The target was bacterial oligopeptidase A, represented by a sequence that may cover only one domain of the enzyme. The site was a mostly helical surface, with a short loop, that mixed hydrophobic and charged side chains. The binder was a 125-residue nanobody, numbered here sequentially along its chain and not by an antibody convention.

Target sequence: MSTTMPEQFADLEPLADWSLPTMAERSARRSASSMEDLQDFYDAMLPRLEEILAYLSGLPTSDQNPENQNLLDLTKSLAEVSPAVELFFEPTVSYGYDVHRFSADPE

Starting nanobody: QVQLVETGGGLVQAGGSLRLSCAASGRNIILFDLAWFRQAPGTEREFVALIDIIDRTYYADSVKGRFVISRDNDKNMAYLQMNSLKSEDTAIYYCGADNNFGGLPKGSAGPWKYWGQGTQVTVSS

The predicted pose of the binder on its target:
């Protein structure tokens, strides 16, 4: 039991093989995975993403809880995988960075 | 709530360098995409550089090879190293942060939520 998630995300523990601490490891896992595996991971994580972001972004910068770090590393793998999944299902993806997304908020 | 404060702007001669800093407070920025935009008088705010939560970087064509974006999550900071500056780089530079995970899924993108007040960069010839 080396990879535990915070209690409210314990249902994500079956994905624990994706909780990798370095960019090199995440990139290697993505490259070694089939598109089916990438899609399955993406589909499992995406519905929980808003909750995860709220939880992790609420933590103090001094947080040292290993379960929180495991969840963070898992979430970074979603960021690693998402371009491959989105590009294969979309004829074009504007690199994920639409001009309107980068415009100043008019408020 | 995240507050962003830019520093490091100033007057610099063409060909020179400047390093901008963006200090964040209120929440950690570990899961935020961070970006720099700039705006010259009479123009729309334009994208300069972005660094995502896994340190992938993206640059506007006009700054590629001259500017380097970076982040230090432990210090809650983003940086923009600007080299080989040109008069066309004169603008107010804004730091932005967004925790919408790069706009996932596709189509959830919108204006970024958090912006600093900007720092002036002036490049003289």
């Amino acid at each position: 039991m080396s990879t535990t998630m915070p209690e409210q995300f314990a249902d994500l523990e079956p994905l624990a093989d994706w909780s990798l601490p370095t960019m090199a490891e995440r990139s290697a896992r993505r490259s070694a995975s089939s598109m089916e595996d990438l899609q399955d991971f993406y589909d499992a994580m995406l519905p929980r993403l808003e909750e995860i972001l709220a939880y992790l972004s609420g933590l103090p910068t001094s947080d040292q809880n290993p379960e929180n770090q495991n969840l963070l590393d898992l979430t970074k793998s979603l960021a690693e995988v998402s371009p491959a999944v989105e590009l294969f299902f979309e004829p074009t993806v504007s690199y994920g960075y639409d001009v309107h997304r980068f415009s100043a908020d008019p408020e | 709530q995240v507050q962003l404060v830019e520093t490091g702007g100033g007057l610099v001669q063409a060909g020179g360098s400047l390093r901008l800093s963006c200090a964040a407070s209120g929440r950690n920025i570990i899961l935020f995409d961070l970006a720099w935009f700039r705006q010259a008088p009479g123009t729309e705010r334009e994208f300069v550089a972005l660094i995502d939560i896994i340190d992938r970087t993206y640059y506007a064509d006009s700054v590629k090879g001259r500017f380097v974006i970076s982040r230090d999550n432990d210090k809650n900071m983003a940086y923009l190293q600007m080299n080989s500056l040109k008069s066309e780089d004169t603008a107010i530079y804004y730091c932005g942060a967004d925790n919408n995970f790069g706009g996932l899924p596709k189509g959830s993108a919108g204006p970024w939520k958090y912006w600093g007040q900007g720092t002036q960069v002036t490049v003289s010839s």

The complexes described here were modelled, and every binding outcome is a prediction drawn from them, not a measurement. Each candidate was built on and compared with the baseline, the best design up to that point.

In the starting model, the nanobody's CDR1 lay against target L53, L56 and L72, and CDR2 against target K76, A79 and E80. CDR3 reached from target L46 and L49 to E86 and R101, while framework residues met target F102 and A104.

The first candidate carried R27K in CDR1, where the arginine only grazed target S57. Predicted affinity increased, and the candidate became the baseline. The lysine made equally little contact, but binder N28 traded its packing on target T61 for packing and a backbone hydrogen bond with S57, and binder L31 reached target T75. The smaller cationic side chain may have helped indirectly, by letting the loop settle.

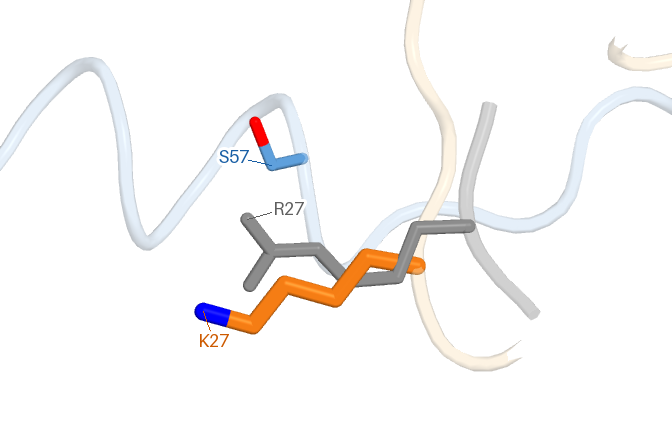
R27K beside target S57, with the old side chain in gray, the new one in orange and the target in blue. These views use one predicted model apiece and draw its polar contacts as dashes; the text goes by what most predictions agree on, which may be fewer bonds.

F101I/G103A altered CDR3, where F101 packed against target L49, L53, T75, L78 and A79, and G103 brushed target R101. The modelled interaction got stronger, and both mutations were carried forward. I101 kept these hydrophobic contacts apart from T75, and the backbone of A103 formed a hydrogen bond to target E86. Binder D33, F37 and N99 also gained packing. Isoleucine may have suited the leucine-rich patch, or alanine may have steadied the loop, but neither was tested alone.

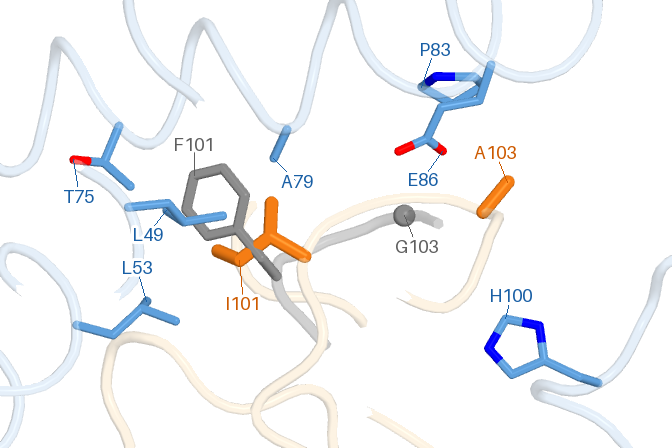
F101I/G103A with target L49, L53, T75, A79, P83, E86 and H100.

L31V shortened a CDR1 side chain that rested on target L53, L56, L72 and T75. This was expected to enhance affinity greatly, and the valine joined the baseline. V31 retained target L53 and L56 and added S57, giving up L72 and T75, while binder P111 lost target D105. A compact, branched side chain perhaps let CDR1 sit more comfortably against the helix, although the contacts alone did not explain so large a gain.

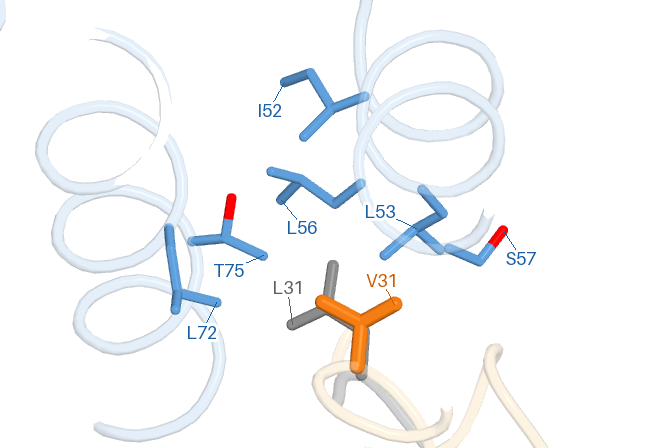
L31V among target I52, L53, L56, S57, L72 and T75.

G107T added a side chain at a CDR3 position with no stable target contact. It was predicted to be tolerated without benefit, so the baseline stood. The threonine also found no partner. The pose shifted, with binder L104 gaining target L87 and binder F47 losing target F102, changes that may have offset each other.

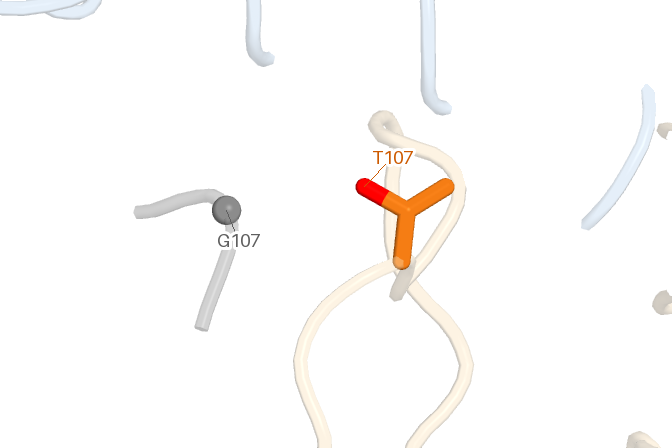
G107T, with the old binder laid onto the new pose and no target residue near enough to draw.

N28L replaced the CDR1 asparagine that packed on target S57, shared a backbone hydrogen bond with it and bonded to the backbone of target L59. Predicted affinity decreased sharply, and the mutation was discarded. The nanobody took a different pose, with L28 against target Y42, L46, L78 and S82. Leucine has no side-chain hydrogen-bonding group, so the substitution probably removed a polar anchor for the original orientation.

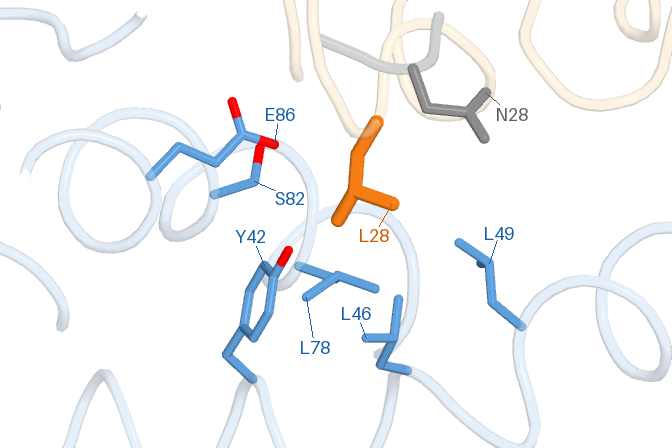
N28L near target Y42, L46, L49, L78, S82 and E86, with the old binder laid onto the new pose.

In CDR3, G102A changed a glycine that only skirted target S82 and E86. The modelled interaction was about as strong as before, and the glycine was retained. The alanine brushed target L49 instead, apparently too lightly for its methyl group to matter.

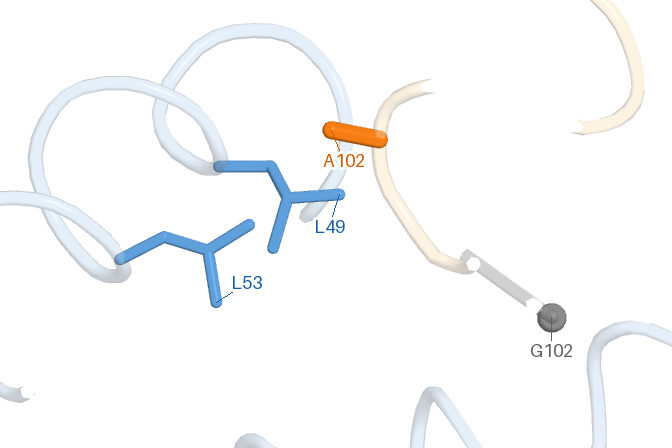
G102A near target L49 and L53, with the old binder laid onto the new pose.

G107Y placed an aromatic ring at the CDR3 glycine that lacked a target partner. Predicted affinity was essentially unchanged, as was the baseline. Despite its size, the tyrosine made no lasting contact, and the shifted pose showed the same exchange of target F102 for L87 as with threonine.

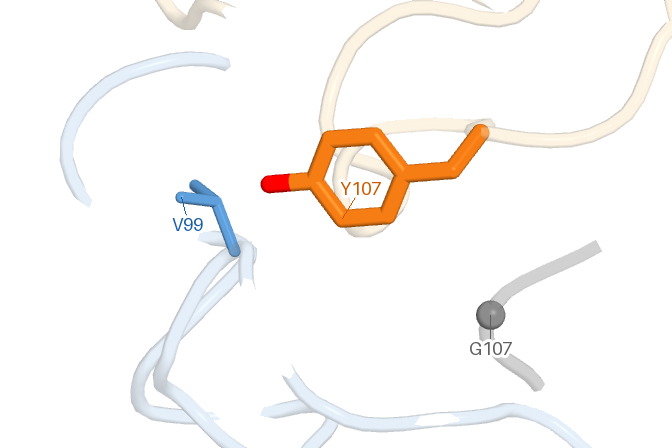
G107Y near target V99, with the old binder laid onto the new pose.

F32Y/G107K combined a CDR1 mutation, at a phenylalanine in marginal contact with target S57, with a lysine at the unengaged CDR3 position. The pair was predicted to be tolerated but no better, and was not kept. In a shifted pose, Y32 packed on target S57 and K107 formed no persistent contact. The added packing seemed to be worth little.

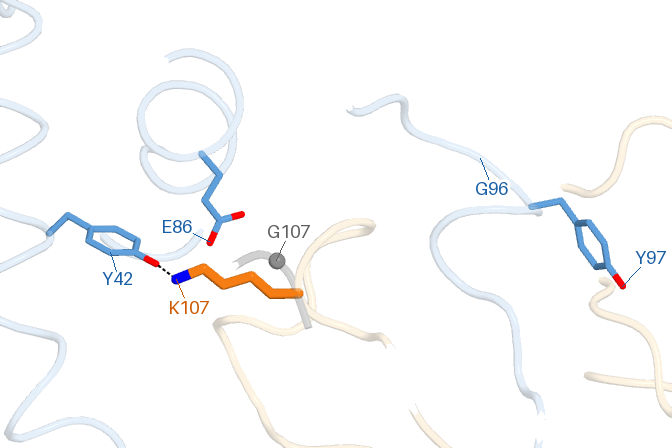
The G107K mutation of this pair, with target Y42, E86, G96 and Y97.

I53S exchanged a CDR2 isoleucine that packed on target A79 for a small polar residue. This was predicted to be damaging, and the isoleucine stayed. The serine only grazed target K76 and A79, and the pose shifted, bringing binder F47 onto target V99. The likely cost was lost hydrophobic cover, since the small alanine of the target needs a larger partner to bury it.

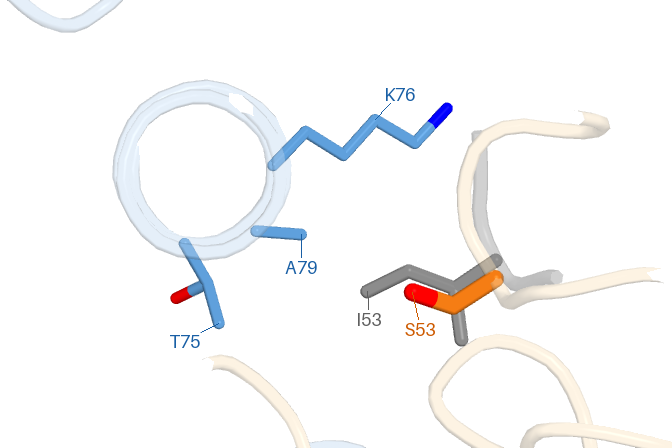
I53S facing target T75, K76 and A79.

K27A truncated the CDR1 lysine, which in the current baseline lay against target S57. It was expected neither to enhance nor to reduce affinity, and the lysine remained. The alanine kept only a faint contact with S57. This suggested that the earlier gain owed more to removing arginine than to any interaction of lysine.

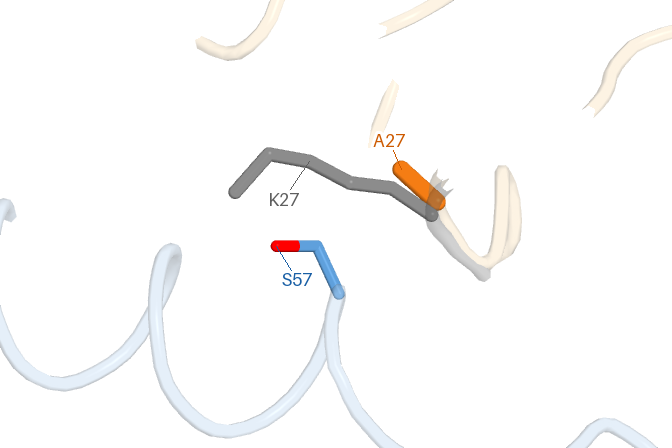
K27A beside target S57.

N100D introduced a negative charge in CDR3, where the asparagine made glancing contact with target L53. Predicted affinity held level, leaving the baseline in place. The aspartate approached target R101 but formed no salt bridge, so the opposite charges probably contributed little.

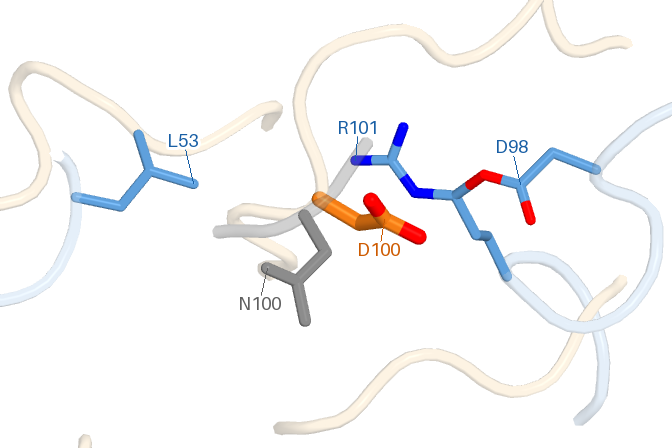
N100D with target L53, D98 and R101.

G107A added just a methyl group to the contact-free CDR3 glycine. The modelled interaction became neither stronger nor weaker, and the mutation was set aside. Alanine remained clear of the target and reproduced the contact exchange seen with threonine and tyrosine. Side-chain identity appeared to matter little here.

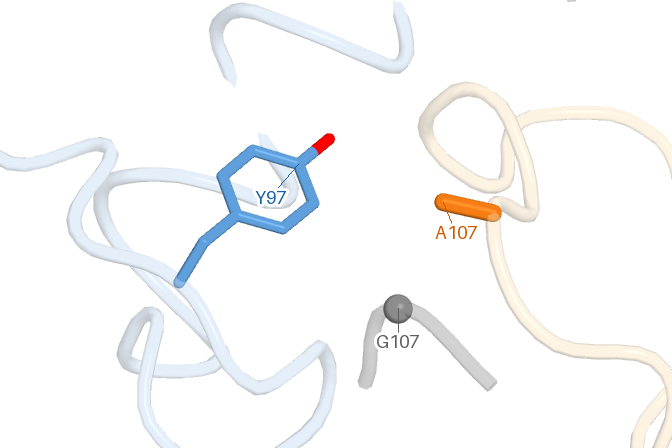
G107A near target Y97, with the old binder laid onto the new pose.

N28R put a long, charged residue in place of the CDR1 asparagine bonded to target S57 and L59. It was predicted to be severely damaging and was rejected. In a shifted pose, R28 kept the backbone bond with target S57, bonded to the backbone of L56 and packed along S57, L59, P60 and T61. Binder S108 also gained a hydrogen bond to target R101. Like leucine, however, arginine lost the bond to L59, suggesting that the precise reach of asparagine mattered more than extra contact.

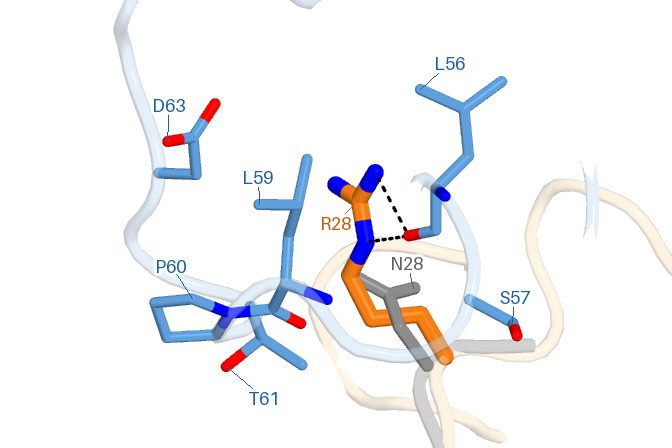
N28R alongside target L56, S57, L59, P60, T61 and D63.

F32Y was then tested alone, adding a hydroxyl to the CDR1 ring that skimmed target S57. Predicted affinity did not move appreciably, and the phenylalanine was kept. The pose shifted, but the tyrosine still only skimmed S57, consistent with a peripheral position.

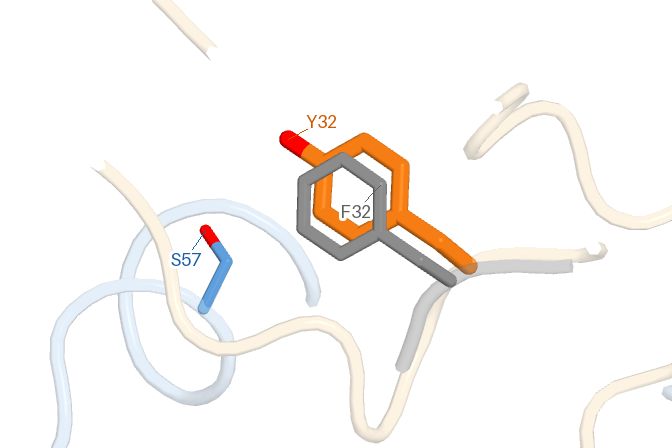
F32Y beside target S57.

A109K lengthened a CDR3 residue that had no regular target contact in the baseline. It was predicted to be tolerated, with no gain to carry forward. The lysine likewise engaged nothing consistently, presumably leaving its charge in solvent.

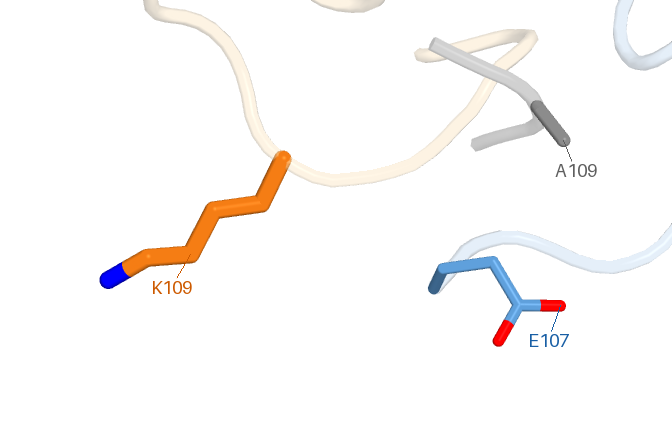
A109K near target E107.

D98E extended a CDR3 aspartate that lightly touched target R101. The modelled interaction stayed much the same, and the baseline was retained. The glutamate lost even that contact, implying that it had contributed little.

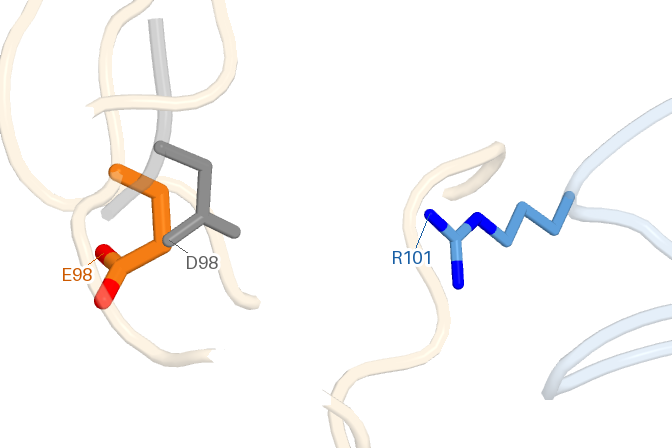
D98E near target R101.

The best design overall was therefore R27K/L31V/F101I/G103A. Its predicted affinity was much greater than that of the starting nanobody, and its interface was modelled with confidence.

Final nanobody: QVQLVETGGGLVQAGGSLRLSCAASGKNIIVFDLAWFRQAPGTEREFVALIDIIDRTYYADSVKGRFVISRDNDKNMAYLQMNSLKSEDTAIYYCGADNNIGALPKGSAGPWKYWGQGTQVTVSS

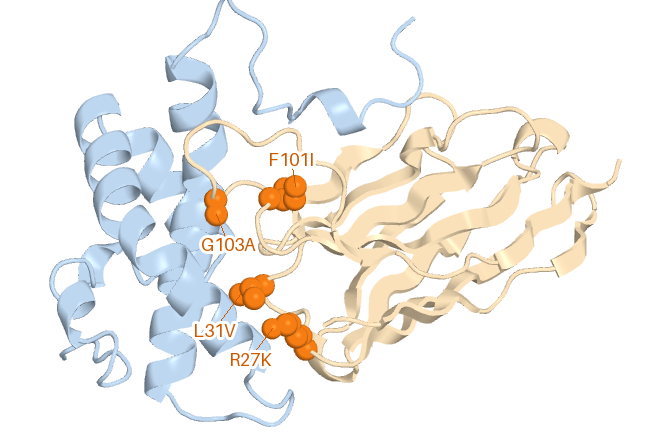
The final complex, with the target in pale blue, the binder in pale orange and the side chains that differ from the start as orange spheres.

The predictions favored an interface carried mainly by CDR1 and CDR2. Binder position 28 called for asparagine, bonding to the target backbone at S57 and L59. Position 31 preferred compact valine over leucine against target L53 and L56, and position 53 needed a hydrophobic side chain over target A79. Further binder contacts, not probed by mutation, came from I30 on target L72, I54 on K76, A79 and E80, R56 on the A79 backbone, F47 on F102, D74 and N76 on T61, and the L104 backbone on E86.

In CDR3, the models favored I101 and A103 as a pair, and at position 27 lysine or alanine served where arginine did less well. The changes tried at binder positions 32, 98, 100, 102, 107 and 109 offered no predicted advantage. The substitutions to avoid were leucine or arginine at position 28 and a small polar residue at position 53.